The starting design was a 69-residue helical minibinder against an integrase/recombinase from Bacillales.

Target sequence: MNFTQAADDFLMYLEVEKNCSHNTLRSYAYDLKCYKEFLIKQNRSLDLHDLTPSTSCRFVQDQVINHGIKPRTLQRPISCLKSFSQFCSKENYTQVDFMAGIQVPKADKKLDELTN

Starting design: NAYEAALARLKALAQRLAENGATRQQRRRFRRKYRRFKENPGMSDEEREEYVESLKSLVEAIIALLAAQ

The two are predicted to dock like this:
């Protein structure tokens, strides 16, 4: 099962079984597209069996480092991808949860407080 | 329009499957047929109606099997 096929099935699942709003579906489609574009840019396999938590960790790093995405802005994409990986596991599209242990990166905290 | 009405009818059928405890495999079969419908927007109104009715018959058969178990 390749990423595109599974992502399309996930969006169909959300549309027909969870009755997700059009806006939610559009946002999740964008998040899945960003992950796919990362795989392509990095010359990585689109086969779901080749995805690992290491792959997803590198995606998060790429978004922060190379796209300037702030850690807090990654909350929704990470939530989407965790829901997607759970769906893939339940459908037996994957044997490895490629989102296992993935967290929103912590922003620097308390730096402003040090000068006060 | 007739296309949007058909989408709404198919979504209702999917919800009936879930509410009646259809298996994950039965629900996946339906989602594949739903995707195929969306990938063929050039269906005539008659072809579209026949497609929706065939899926309705499938869903009713599945629900009848589940009720018999």
């Amino acid at each position: 099962m390749n990423f595109t096929q599974a992502a399309d099935d996930f969006l169909m699942y959300l549309e027909v079984e969870k009755n997700c709003s059009h806006n939610t579906l559009r946002s999740y489609a964008y998040d899945l597209k960003c992950y796919k574009e990362f795989l392509i840019k990095q010359n990585r396999s689109l086969d779901l069996h080749d995805l690992t938590p290491s792959t997803s960790c590198r995606f998060v790093q790429d978004q922060v480092i190379n796209h300037g995405i702030k850690p807090r802005t990654l909350q929704r994409p990470i939530s989407c991808l965790k829901s997607f990986s759970q769906f893939c596991s339940k459908e037996n599209y994957t044997q490895v949860d490629f989102m296992a242990g993935i967290q929103v990166p912590k922003a620097d905290k308390k730096l402003d407080e040090l000068t006060n | 329009n007739a296309y949007e009405a058909a989408l709404a009818r198919l979504k209702a059928l999917a919800q009936r499957l879930a509410e009646n405890g259809a298996t994950r495999q039965q629900r996946r079969r339906f989602r594949r047929k739903y995707r195929r419908f969306k990938e063929n927007p050039g269906m005539s109104d008659e072809e579209r109606e026949e497609y929706v009715e065939s899926l309705k018959s499938l869903v009713e058969a599945i629900i009848a099997l589940l009720a018999a178990q």

The binder sat mainly against target helices, on a surface mixing acidic and hydrophobic side chains. Its second helix supplied most of the interface through Arg24, Arg27, Arg28, Arg31, Tyr34, Arg35 and Lys38, running from the target's Lys90 and Glu91 across to Met12 and Glu15. From the binder's first helix, Lys11 reached the target's Glu15 and Ala14 rested against its Val16. All structures and effects described here were computed, and none was measured experimentally.

## Design 1: R31F

R31F replaced the binder's Arg31, midway along the contact face of helix 2. The arginine had formed salt bridges with the target's Asp9, Glu17 and Glu91 while lying against Met12, Tyr13, Val16 and Phe87. The design came out far behind the start in the prediction and was dropped. It could not be placed reliably on the target. Phenylalanine might have suited the hydrophobic neighbours, but probably left the acidic cluster without a countercharge.

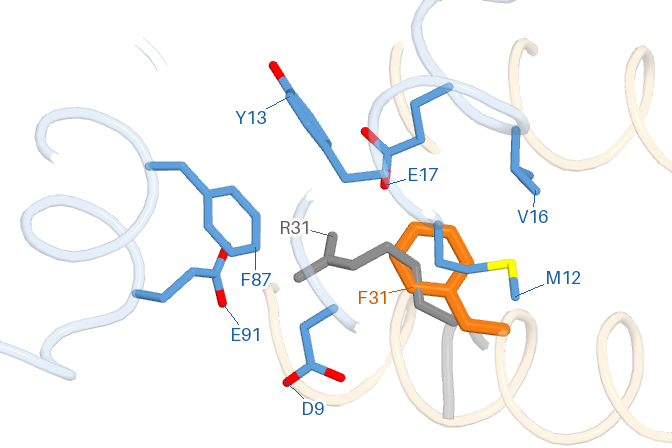
R31F, with the old side chain in gray, the new one in orange, and target residues including Asp9, Glu17, Phe87 and Glu91 in blue. The close-ups each come from a single predicted structure, whose polar contacts are dashed; only those that persist from model to model count as bonds in the text.

## Design 2: L7Q

In helix 1, L7Q changed a binder leucine that had no consistent contact with the target. This design was predicted to bind better than the start and became the working design. Gln7 formed a hydrogen bond to the target's Glu15. An amide can donate such a bond to a carboxylate and leucine cannot, which likely explained the gain.

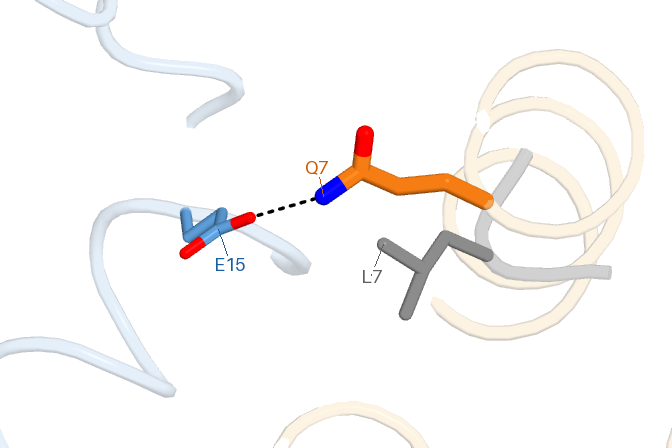
L7Q beside the target's Glu15.

## Design 3: R35K

R35K exchanged one positive side chain for another in helix 2. In the working design, the binder's Arg35 lay against the target's Asp8 and Met12 and formed a salt bridge with Asp8. The lysine version came out ahead in the prediction, so the working design became L7Q+R35K. Lys35 kept the same packing and salt bridge, and the contacts did not explain the improvement.

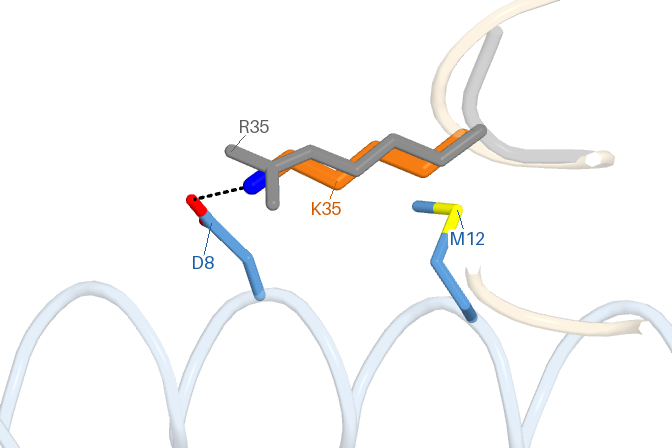
R35K with Asp8 and Met12 of the target.

## Design 4: R28H

R28H put histidine in place of the binder's Arg28 in helix 2. That arginine held the target's Glu91 by a salt bridge and a hydrogen bond to its backbone, and it also leaned on and hydrogen-bonded to Tyr93. By the model, the design was less likely to bind, and the edit was not kept. His28 retained only the hydrogen bond to Tyr93. Being shorter and mostly neutral, it probably could not hold Glu91, and a salt bridge gained between the binder's Lys11 and the target's Glu15 did not make up the difference.

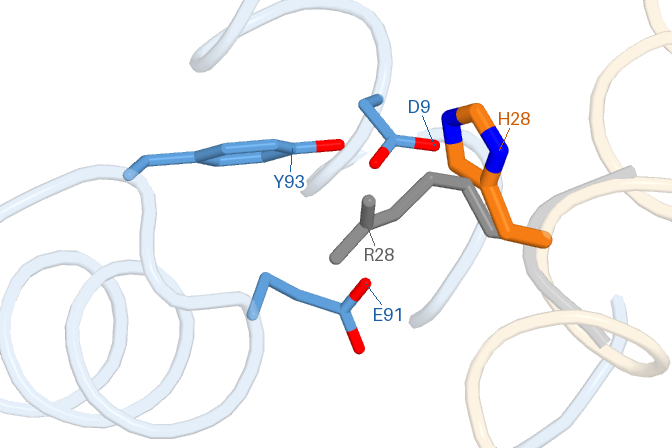
R28H near the target's Asp9, Glu91 and Tyr93.

## Design 5: R28W

R28W placed a large aromatic ring at the same binder position, where arginine linked the target's Glu91 and Tyr93. Predicted binding was far worse than for the working design, which kept Arg28. Trp28 only grazed the target's Asp9 and Tyr93. Its bulk apparently could not stand in for the charge and hydrogen bonds of arginine.

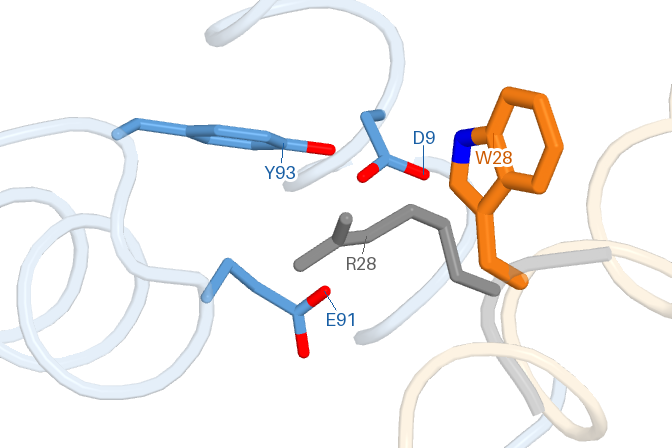
R28W shown with target residues Asp9, Glu91 and Tyr93.

## Design 6: Y34R

Y34R replaced the binder's Tyr34 in helix 2, whose ring lay across the target's Met12, Glu15 and Val16, with a hydrogen bond to Glu15. The prediction put this design far behind, and it was discarded. No dependable bound arrangement emerged. Although arginine could in principle pair with Glu15, the ring's cover over the hydrophobic Met12 and Val16 probably mattered more than added charge.

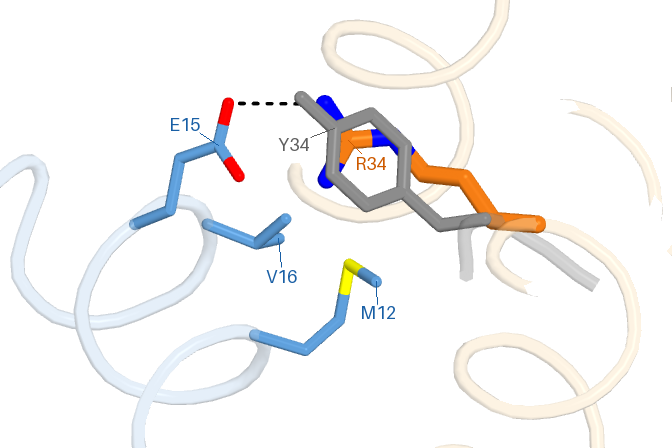
Y34R alongside Met12, Glu15 and Val16 of the target.

## Design 7: K11N

K11N shortened and neutralised the binder's Lys11 in helix 1, which in the working design rested on the target's Glu15 and Val16. The model made this design much less likely to bind, so lysine stayed. Asn11 made only glancing contact with Val16, and the binder's Tyr34 lost both its hydrogen bond and its packing with Glu15. A long side chain here may have helped organise the neighbouring contacts around that glutamate.

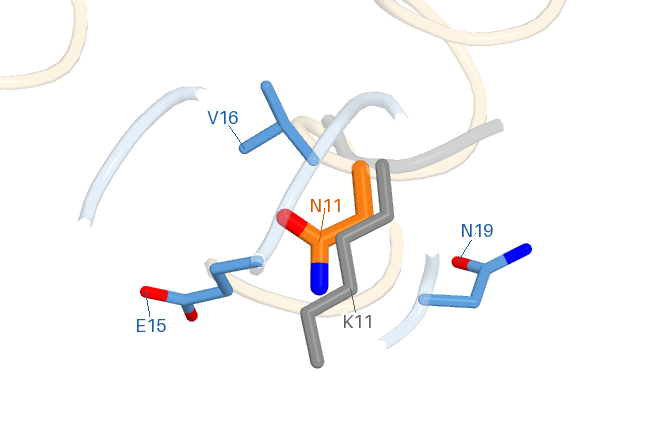
K11N with the target's Glu15, Val16 and Asn19.

## Design 8: R28V

R28V set a small, branched hydrophobic residue where the binder's Arg28 engaged the target's Glu91 and Tyr93. It was predicted to bind far worse and was not carried forward. Val28 scarcely reached the target's Asp9, Glu91 and Tyr93, and the binder's Arg27 stopped packing against the target's Glu17. Valine likely lacked both the length and the polar tip that this site favoured.

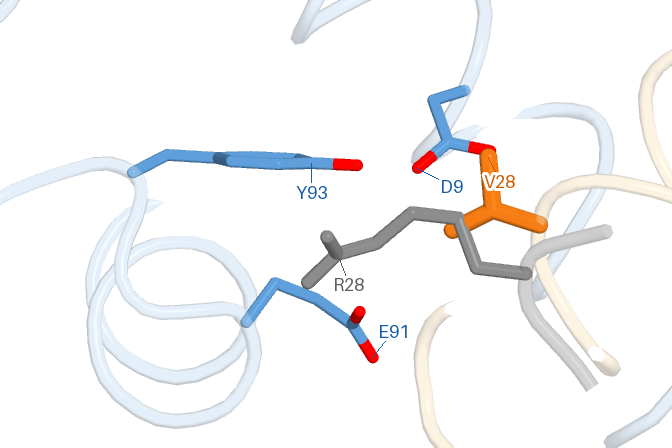
R28V next to Asp9, Glu91 and Tyr93 of the target.

## Design 9: R27H

R27H changed the binder's Arg27 in helix 2, which lay against the target's Glu17 and formed a salt bridge with it. The design came out ahead in the prediction, making L7Q+R27H+R35K the working design. His27 still touched Glu17, without the salt bridge. Elsewhere, the binder's Lys11 gained a salt bridge with the target's Glu15, while the binder's Arg31 lost contact with the target's Val16. The charge at position 27 may have been dispensable because Arg31 also paired with Glu17, though these mixed changes gave no clear cause for the gain.

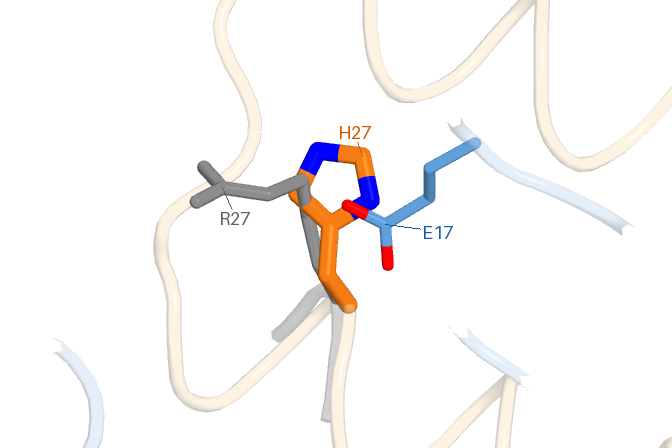
R27H beside the target's Glu17.

## Design 10: K11Q

K11Q substituted a neutral amide for the binder's Lys11, which now had both packing and a salt bridge with the target's Glu15. Binding was predicted to be worse, and the working design was unchanged. Gln11 hydrogen-bonded to the backbone of the target's Glu15 and rested on Val16, but the salt bridge was gone. Together with K11N, this suggested that an amide could not match the combined reach and charge of lysine.

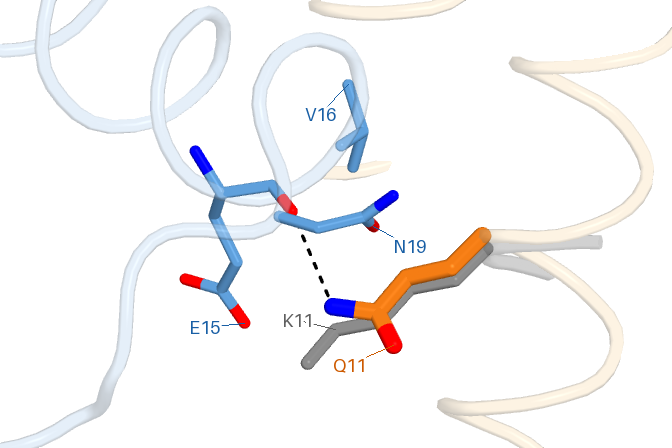
K11Q near target residues Glu15, Val16 and Asn19.

## Design 11: R28P

R28P introduced proline into helix 2, removing the binder arginine that contacted the target's Glu91 and Tyr93. This design fell far behind in the prediction and was set aside. The model found no trustworthy placement for it. Proline offers none of arginine's polar interactions, and with no backbone amide hydrogen it may also have distorted the main contact helix.

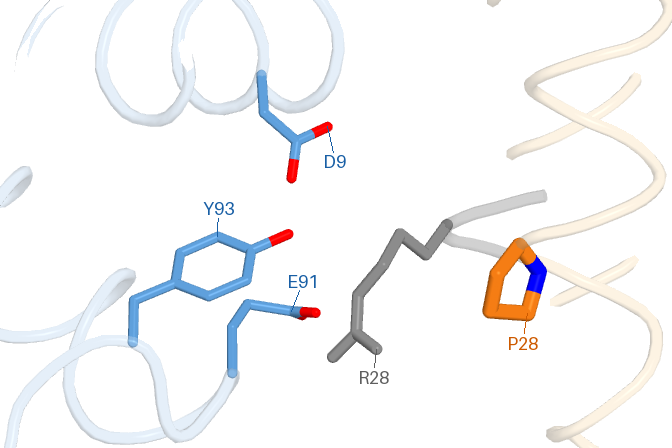
R28P laid onto the earlier design's pose, with the target's Asp9, Glu91 and Tyr93.

## Design 12: R28K

R28K preserved the positive charge at binder position 28, where arginine bonded to the target's Tyr93 and to both the side chain and backbone of Glu91. By the model, the lysine design was less likely to bind, so Arg28 remained. Lys28 kept the packing and hydrogen bond with Tyr93 but lost Glu91. The binder's Gln15 also lost a hydrogen bond to the backbone of the target's Val16. Charge alone seemed insufficient, probably because arginine's broad guanidinium group can engage several partners at once.

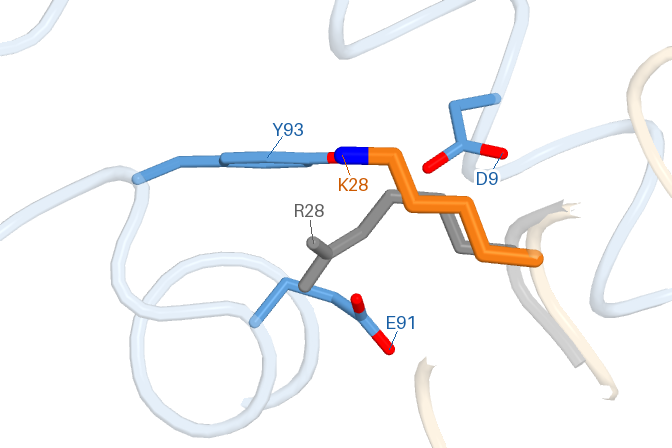
R28K with Asp9, Glu91 and Tyr93 on the target.

## Design 13: K38F

K38F replaced the binder's Lys38, toward the end of helix 2, which lay along the target's Met12 and Glu15 and formed a salt bridge with the latter. The design was predicted to bind much worse, and the edit was dropped. Its position on the target was too uncertain to read contacts from. A phenyl ring might have packed with Met12, but losing a positive partner for Glu15 was the likely cost.

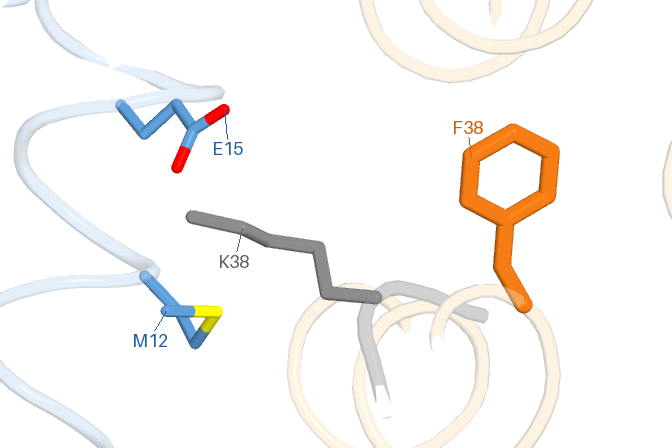
K38F superimposed on the earlier design's pose, with the target's Met12 and Glu15.

## Design 14: Q25E

Q25E added a negative charge to helix 2 at the binder's Gln25, which made no lasting contact with the target. The design came out about level with the working design in the prediction and was not adopted. Glu25 likewise found no steady partner, which probably explained the lack of effect. The binder's Arg28 lost its packing against the target's Tyr93 without evident penalty.

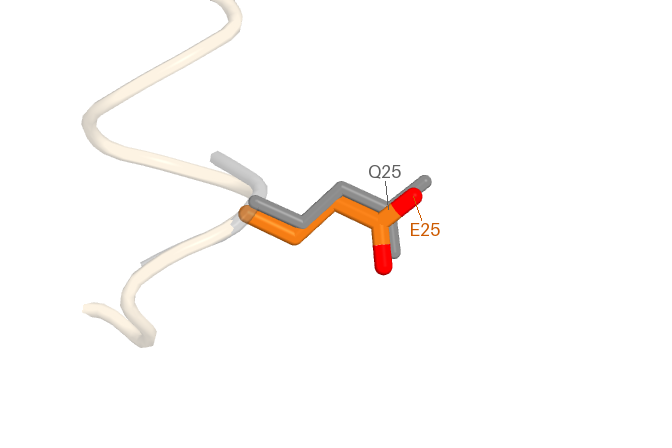
Q25E, with no target residue near enough to be drawn.

## Design 15: R31V

R31V put a short hydrophobic residue at binder position 31. In the working design, Arg31 paired with the target's Asp9, Glu17 and Glu91 and lay against Met12, Tyr13 and Phe87. The model found the design far less likely to bind, and arginine was retained. No credible complex was obtained. Valine presumably could neither fill the space nor balance the surrounding acids.

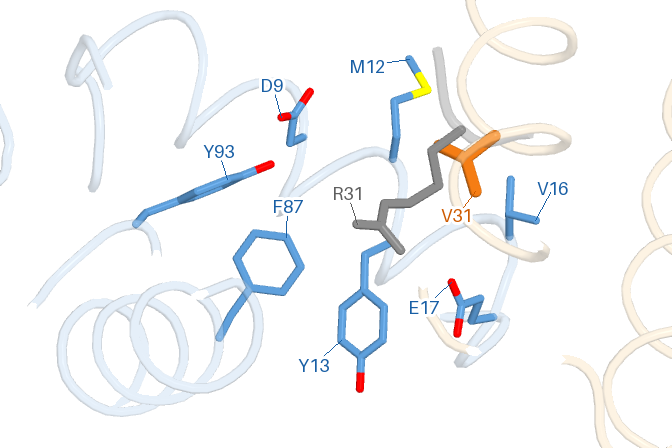
R31V among target residues including Asp9, Met12, Tyr13, Glu17 and Phe87.

## Design 16: R31K

R31K kept a long, positive side chain where the binder's Arg31 joined the target's Asp9, Glu17 and Glu91. It came out far behind in the prediction and was not kept. As with phenylalanine and valine, the model could not settle on a bound arrangement. Taken together, these edits suggested that the site needed the reach and forked hydrogen-bonding geometry of arginine as well as its charge.

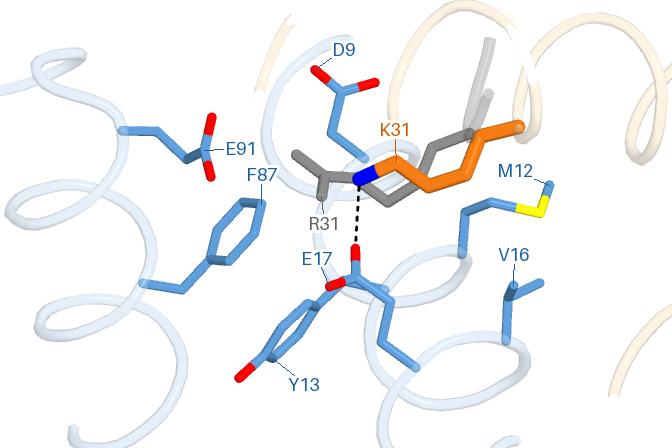
R31K with target residues including Asp9, Tyr13, Glu17 and Glu91.

## The final design

The best design was L7Q+R27H+R35K, from design 9. It was predicted to bind far better than the start, and its interface was modelled with confidence.

Final sequence: NAYEAAQARLKALAQRLAENGATRQQHRRFRRKYKRFKENPGMSDEEREEYVESLKSLVEAIIALLAAQ

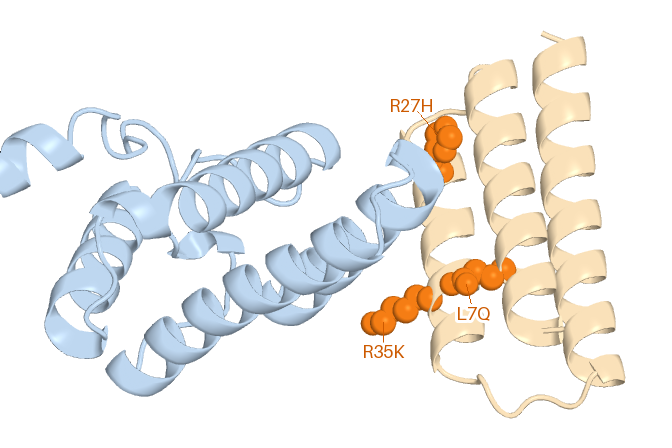
The whole final complex, with the target in pale blue, the binder in pale orange, and the side chains changed by L7Q+R27H+R35K as orange spheres.

## What the target wanted

The predictions favoured arginine at binder positions 31 and 28. Arg31 joined the target's Asp9, Glu17 and Glu91 beside a hydrophobic patch, and Arg28 linked the target's Glu91 and Tyr93. Every replacement tried at either position was predicted to bind worse, even lysine.

Around the target's Met12, Glu15 and Val16, the model preferred a binder with tyrosine at 34 for ring packing and a hydrogen bond, lysines at 11 and 38 for reach and positive charge, and glutamine at 7 as a hydrogen-bond donor. Arginine was not best everywhere: histidine was favoured at 27, against the target's Glu17, and lysine at 35, against its Asp8 and Met12. Binder position 25, off the interface, tolerated an acid.

The predictions argued against hydrophobic replacements at binder positions 28, 31 and 38, proline at 28 in the contact helix, neutral amides at 11, and trading the ring of Tyr34 for another positive charge.